Scientist: A phenylalanine sits beside a methionine in a loop of our target, a DUF3830 family protein from Deinococcaceae.

The target's sequence is: MLLTFRFGDEVLRADLDPANAPRTCEALTGALVEPVRIRVKHAMFTGPEMSMQLPHDRYAHLLEVPQEAATILPQPGQVLFTPLPAYVWPGARTPILDLGLYYGPHARTFFPVGWLPGNAFARVRPEDFEAMRRIGAGLLDTGARDVELTVQGR

The starting minibinder, 87 residues long, is: SKSKNMTKEEIEHALLKIGSKIDEGITVEELRKVIKELLGDAITEEKVDELVDALMELQEIKQNDDRPDIDLMMRIDRIGKEIIEKN

Predicted structure:
């Protein structure tokens, strides 16, 4: 089963890891029944991360996903899912459904309240790493971009 | 533009570029220059001072691989929002 990130004509393909993150994979595949178009931004604090947030009102049930294969030390190519309730810190007025695609080394899951682990539920295919690094680093120049998320091979 | 009428997205992008510079070990003087180059008239001298103080502290925390301080992170978030709200 594959989670794809479409940036215009380029696609990054991430294989889901249901063996280590079964509930995360099940929840996201069940929620992403249609393609989802959202904004991707470069992270400010975590390092080489492409940060995406699922619409909290449409996908509120994903807040139930427990920690699985959780890490504070994501590796290049990993995709992390971090569900956070509203007001986890004073400025967080809405729930946060964070998808982080980590495109380079030395990342830390650096959130305002500390290092919060994320569920490492997918990994970008090695064949896509060159495009992944270029797209990720390129966000520092372009700013926020549109991305389309699709689950394939259900 | 950098000098006037920056959008929220442009300011957020500038803040991200400023943040990426502290990962490489930037001096106070270099950081002030980068902030003024990227934000121009969108930021006051008072906010430059506040942002420099907070980001230099964050740089040290990241260089030492230390646990972040919630008060520092909230201060950075507040400074960023105040810059956006004034534009």
């Amino acid at each position: 089963m594959l989670l794809t990130f479409r940036f215009g004509d380029e696609v990054l393909r991430a294989d889901l890891d249901p063996a280590n993150a079964p509930r995360t994979c099940e929840a996201l595949t069940g929620a992403l029944v249609e393609p989802v178009r959202i904004r991707v931004k470069h992270a400010m604090f975590t390092g080489p991360e492409m940060s995406m947030q699922l619409p909290h009102d449409r996908y509120a049930h994903l807040l139930e996903v427990p920690q699985e294969a959780a890490t504070i030390l994501p590796q290049p190519g990993q995709v992390l899912f971090t569900p956070l309730p509203a007001y986890v810190w004073p400025g967080a007025r809405t729930p946060i459904l964070d998808l982080g695609l980590y495109y380079g080394p030395h990342a830390r899951t650096f959130f305002p309240v500390g290092w919060l682990p994320g569920n490492a539920f997918a990994r970008v295919r090695p064949e896509d790493f060159e495009a992944m690094r270029r797209i990720g680093a390129g966000l520092l120049d372009t700013g926020a971009r549109d991305v389309e998320l699709t689950v394939q091979g259900r | 533009s950098k000098s006037k009428n920056m959008t929220k997205e442009e300011i957020e992008h500038a803040l991200l570029k400023i943040g990426s510079k502290i990962d490489e070990g930037i001096t106070v003087e270099e950081l002030r220059k980068v902030i003024k180059e990227l934000l121009g008239d969108a930021i006051t001298e008072e906010k430059v001072d506040e942002l420099v103080d907070a980001l230099m502290e964050l740089q040290e925390i990241k260089q030492n691989d230390d646990r972040p301080d919630i008060d520092l992170m909230m201060r950075i978030d507040r400074i960023g929002k105040e810059i956006i709200e004034k534009n």

Colleague: Every structure and outcome here is computed from a modelled interface, not measured.

Scientist: The binder starts without a reliable pose, so the contacts of its His13, in helix 1, are unknown. True or false: His13→Trp strengthens binding.

Colleague: False; predicted binding gets weaker. The pose remains uncertain, so contacts can't explain why.

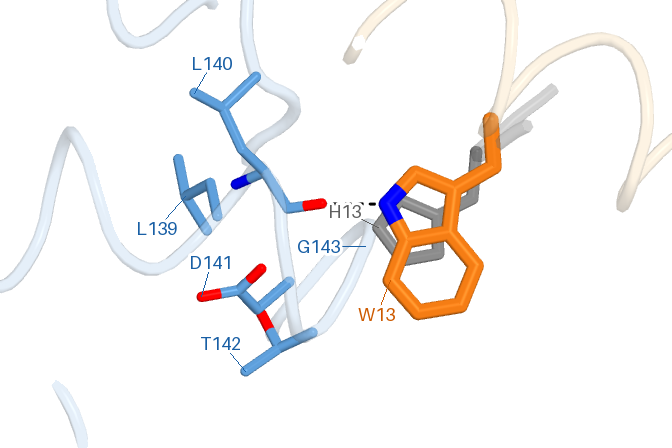
His13→Trp near target Leu140 and Gly143, with the old side chain gray, the new orange and target residues blue. The close-ups each come from a single predicted structure, whose polar contacts are dashed; only those that persist from model to model count as bonds in the text.

Scientist: What happens with Lys62→Tyr, in binder helix 3, whose partners are also unknown?

Colleague: Binding likely goes down, again without a trustworthy pose to interpret.

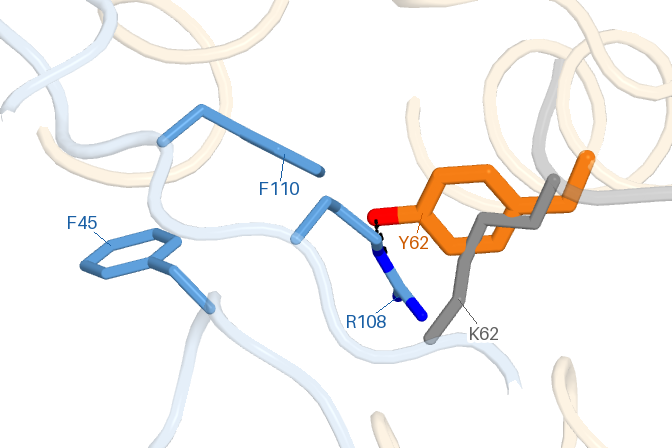
Lys62→Tyr near target Phe45, Arg108 and Phe110, with the old binder laid onto the new pose.

Scientist: The binder's loop residue Pro68 is equally hard to place. True or false: Pro68→Trp would boost affinity.

Colleague: False; computed affinity drops, with no structural explanation. The start remains the working design.

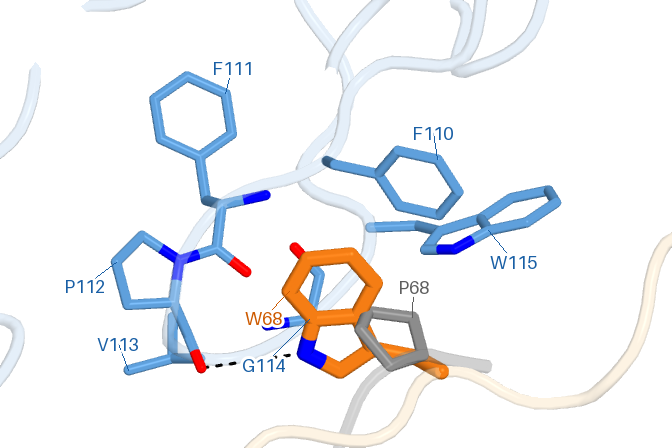
Pro68→Trp beside target residues Phe110 through Trp115.

Scientist: Would Ser20→Asn, at another unplaced position in binder helix 1, bind better or worse?

Colleague: Far better, by prediction, and it becomes the working design. A credible pose appears, with Asn20 hydrogen-bonding to the backbone of target Ala43 and resting against target Leu140. Its amide probably reaches a partner that serine is too short for.

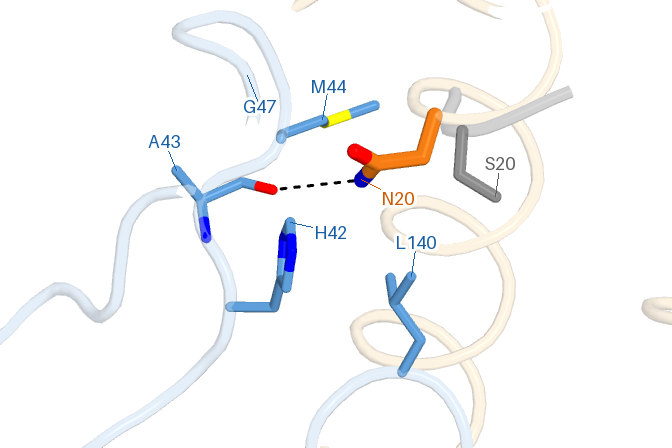
Ser20→Asn near target Ala43, Met44 and Leu140.

Scientist: Starting from those Ala43 and Leu140 contacts, does Asn20→Ala strengthen binding?

Colleague: No; modelled binding gets far weaker, and the pose becomes uncertain again. A methyl group cannot hydrogen-bond, which suggests that the amide anchors the helix.

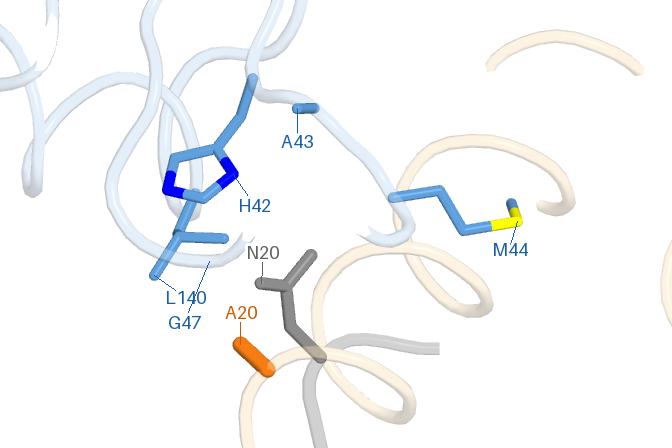
Asn20→Ala near target Ala43 and Leu140.

Scientist: In the working design, Lys62 hydrogen-bonds to the backbone of target Phe45 and lies against target Phe110, while loop residue Arg67 grazes target Trp115. What happens with Lys62→Val + Arg67→Met?

Colleague: Binding likely goes down. Val62 meets target Arg108 and Met67 meets Trp115. Arg108 switches its salt bridge from binder Asp65 to Asp23, and the binder's loop loses other packing. The missing lysine hydrogen bond may matter, but the changes aren't separated.

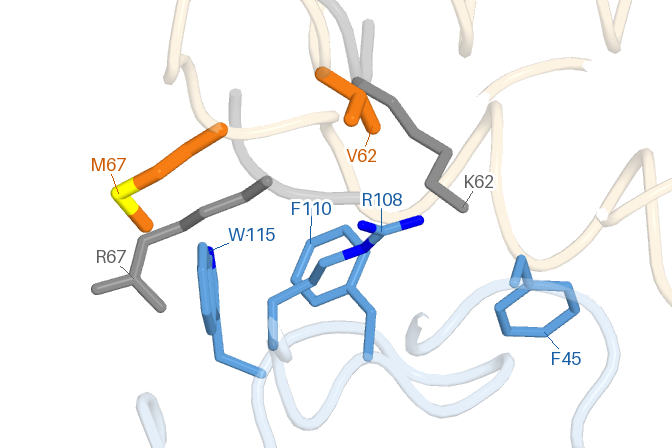
Lys62→Val + Arg67→Met among target Phe45, Arg108, Phe110 and Trp115.

Scientist: Glu9, in binder helix 1, forms a salt bridge with target Arg39. True or false: Glu9→Arg would boost affinity.

Colleague: False; predicted affinity falls sharply. The change puts a positive charge beside Arg39, presumably turning attraction into repulsion.

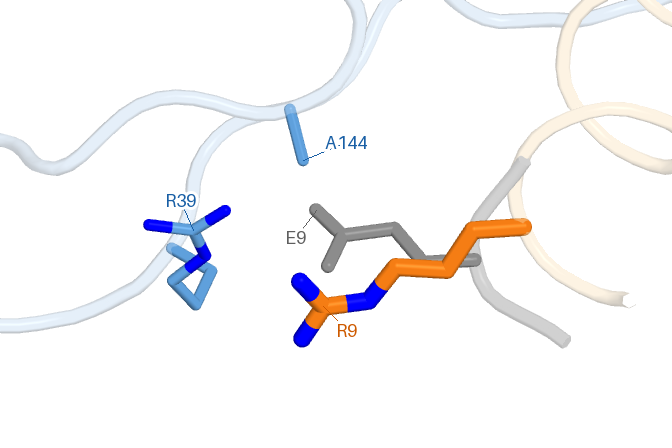
Glu9→Arg near target Arg39 and Ala144.

Scientist: Met74, in binder helix 4, only brushes target Trp89, Pro90 and Gly91. Would Met74→Trp bind better or worse?

Colleague: Worse, as modelled. The indole packs against target Trp89, Pro90 and Pro112 and hydrogen-bonds to Pro112's backbone. However, binder Leu58, Asp65 and Ile70 lose their packing with target Phe110, Trp115 and Pro112, respectively. Fitting the large ring may unseat the surrounding interface.

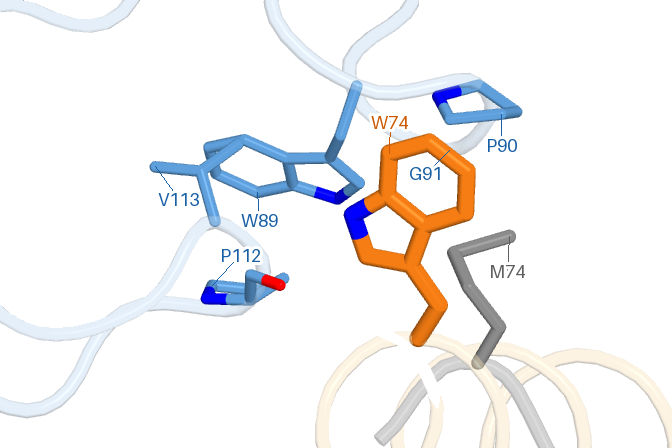
Met74→Trp near target Trp89, Pro90 and Pro112.

Scientist: Back to binder Arg67 and its glancing contact with target Trp115. True or false: Arg67→Ile strengthens binding.

Colleague: False; binding is expected to weaken. Ile67 finds no lasting partner, and binder Asp65 and Pro68 slip from target Trp115 and Gly114. Branching close to the backbone may distort this loop.

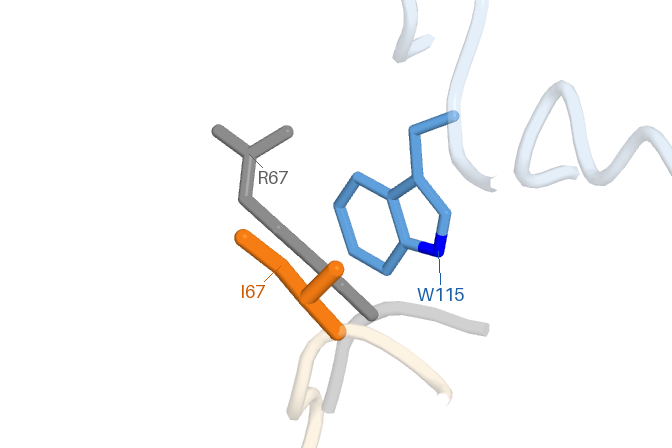
Arg67→Ile near target Trp115.

Scientist: Next door, binder Pro68 nestles against target Phe110, Phe111, Gly114 and Trp115. What happens with Pro68→Leu?

Colleague: Binding likely drops a great deal. Leucine keeps those partners except Phe111, while binder Leu58, Asp65 and Ile70 lose packing. Proline's compact, rigid ring probably both fits here and holds the binder's loop in shape.

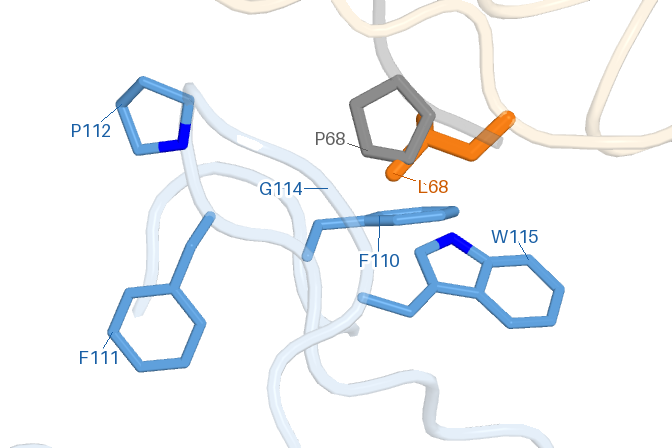
Pro68→Leu among target Phe110, Phe111, Gly114 and Trp115.

Scientist: Binder Asn20 still engages target Ala43 and Leu140. Would Asn20→Val boost affinity?

Colleague: No; computed affinity goes down. Valine keeps the Leu140 contact but lacks the hydrogen bond. That remaining packing may explain why it costs less than alanine.

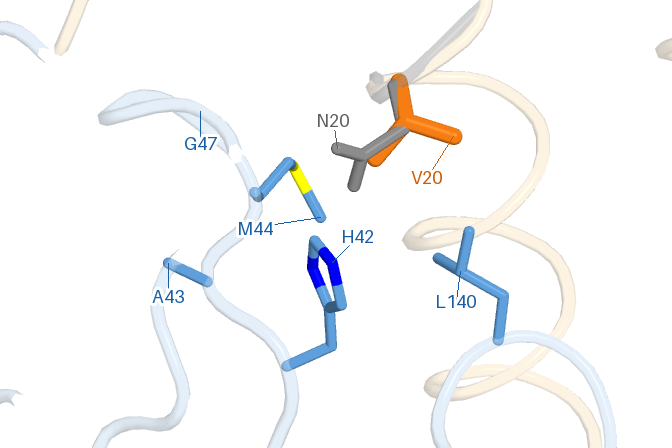
Asn20→Val near target Ala43 and Leu140.

Scientist: In binder helix 1, Leu16 leans on target His42, and Asp23 just reaches target Gly47. Would Leu16→Phe + Asp23→Phe bind better or worse?

Colleague: Far worse, the prediction says. Phe16 contacts target Lys41 and Met44 instead, and Phe23 meets target Gly47, Pro48 and His106. The rings may be too bulky for the helix to sit well, though either change could be responsible.

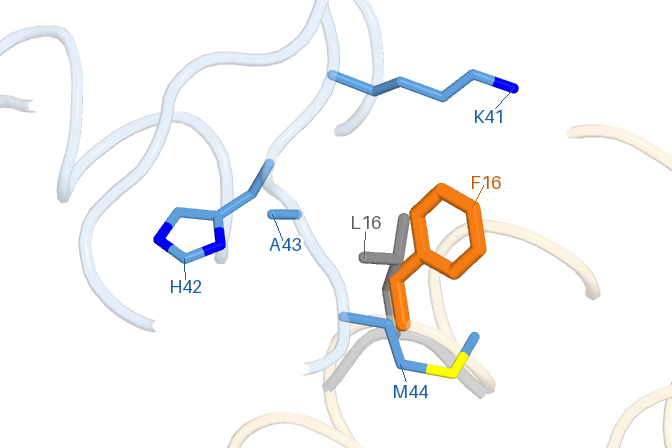
Leu16→Phe near target Lys41, His42 and Met44.

Scientist: Leu15, on the same helix, skims target Met44. True or false: Leu15→Asp strengthens binding.

Colleague: False; predicted binding gets much weaker, and the candidate has no dependable pose. Losing so light a contact hardly explains that. Perhaps the charge disturbs the binder's own hydrophobic packing.

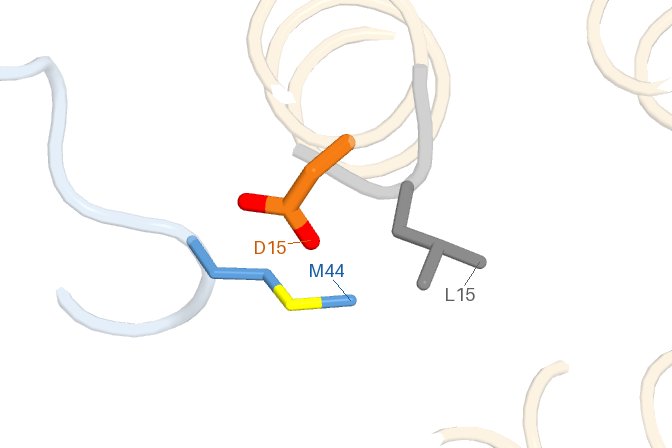
Leu15→Asp near target Met44, with the candidate laid onto the earlier design's pose.

Scientist: Binder Pro68 sits on the target loop running from Phe110 to Trp115, and Ile70, in helix 4, touches that loop's Pro112 and Val113. What happens with Pro68→Trp + Ile70→Val?

Colleague: Binding likely falls steeply. Trp68 trades target Phe111 for Val113, and the shorter Val70 loses Pro112. This fits a preference for proline at 68, but the valine may share the blame.

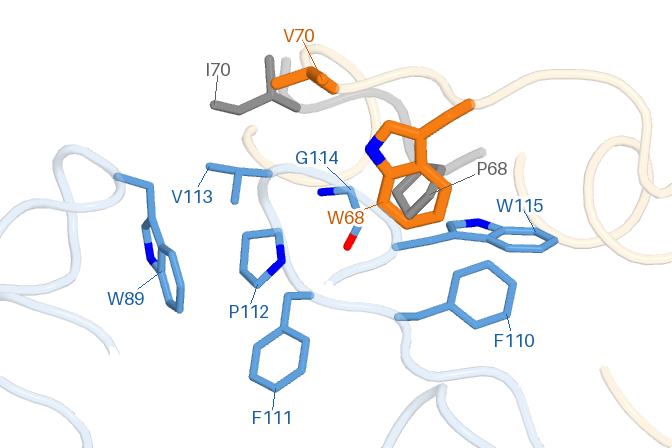
Pro68→Trp + Ile70→Val near target Trp89 and Phe110 through Trp115.

Scientist: Gly80, in binder helix 4, has no consistent target partner. True or false: Gly80→Met would boost affinity.

Colleague: True; modelled affinity goes up, and Met80 joins Asn20 in the working design. It reaches target Met44, while binder Leu55, Arg67 and Met74 settle against target Phe45, Trp115 and Pro90, respectively. The flexible, nonpolar side chain probably fills a gap, and methionine also favors a helix more than glycine does.

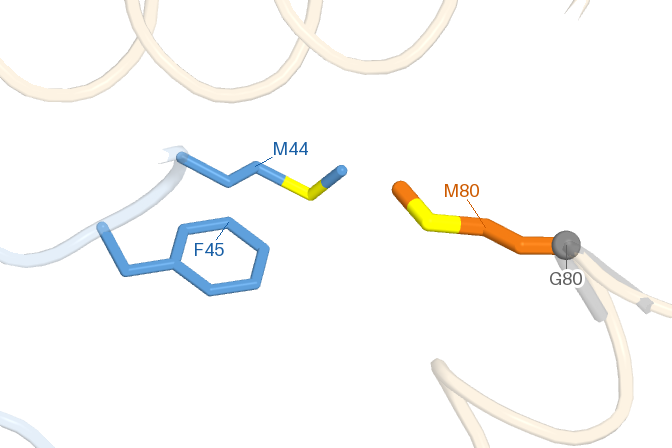
Gly80→Met near target Met44 and Phe45.

Scientist: Gly19, in binder helix 1, lightly touches target Met44 and Phe45, and binder Arg67 now rests on Trp115. Would Gly19→Ala + Arg67→Pro bind better or worse than the working design?

Colleague: Better, as predicted, so both changes carry forward. Ala19 packs against Met44 and Phe45, Pro67 keeps Trp115, and binder Asn20 adds a hydrogen bond to Met44's backbone, although the binder's Glu9 salt bridge and Leu55 contact disappear. The methyl may fill a small hollow and the proline may stiffen the loop, but neither can be credited alone.

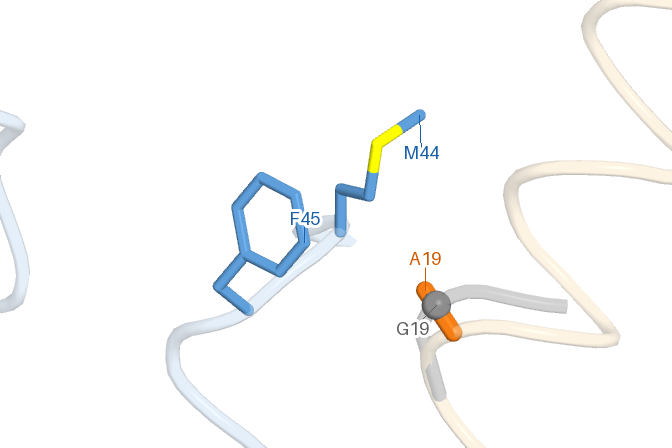
Gly19→Ala near target Met44 and Phe45.

Scientist: Met73, in binder helix 4, lies among target Phe45, Phe110 and Pro112. True or false: Met73→Tyr strengthens binding.

Colleague: False; computed binding gets far weaker. Tyr73 gains target Phe111 but loses Phe45. Binder Ala19 also leaves Phe45, while Leu16 and Asn20 lose their hold on target Met44. The stiff ring plausibly pries helix 1 away, where methionine can bend to fit.

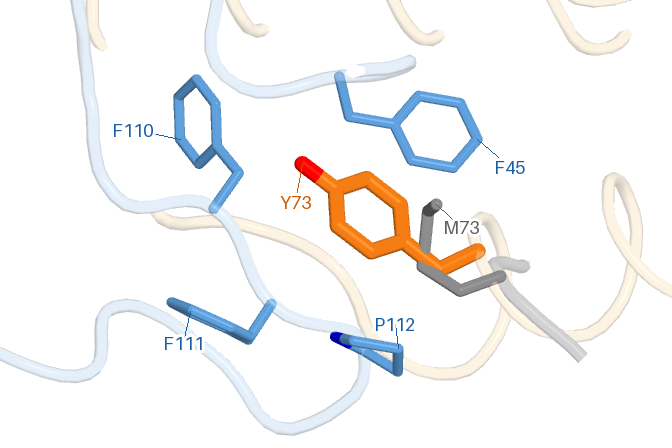
Met73→Tyr among target Phe45, Phe110, Phe111 and Pro112.

Scientist: Which candidate ranks best overall?

Colleague: The one carrying Gly19→Ala + Ser20→Asn + Arg67→Pro + Gly80→Met, which has a confidently modelled interface and is predicted to bind far better than the start.

Its sequence is: SKSKNMTKEEIEHALLKIANKIDEGITVEELRKVIKELLGDAITEEKVDELVDALMELQEIKQNDDPPDIDLMMRIDRIMKEIIEKN

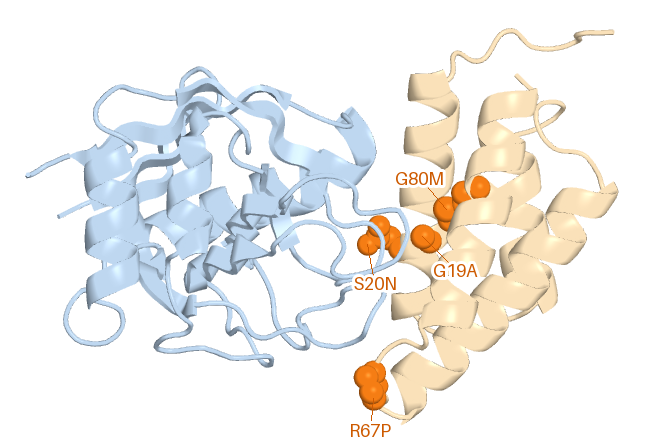
The final complex, with the target pale blue, the binder pale orange and side chains that differ from the start as orange spheres.

Scientist: So what does this target want from a binder?

Colleague: The predictions favor close nonpolar packing against its loops. Around target Met44 and Phe45, that means a small Ala19, aliphatic Leu16, Leu58 and Ile76, and flexible Met73 and Met80. Along target Phe110 to Trp115, it means rigid Pro67 and Pro68, followed by Ile70.

Polar groups appear to position that packing. Binder Asn20 hydrogen-bonds to the target backbone at Ala43 and Met44, His13 at Leu140, and Lys62 at Phe45, while binder Asp65 pairs with target Arg108.

On the binder, the predictions disfavor replacing Asn20 or Pro68, a positive charge at 9, a negative one at 15, and isoleucine at 67. They also argue against large aromatics at 13, 62, 73 and 74, or at 16 and 23 together, even where the rings make new contacts.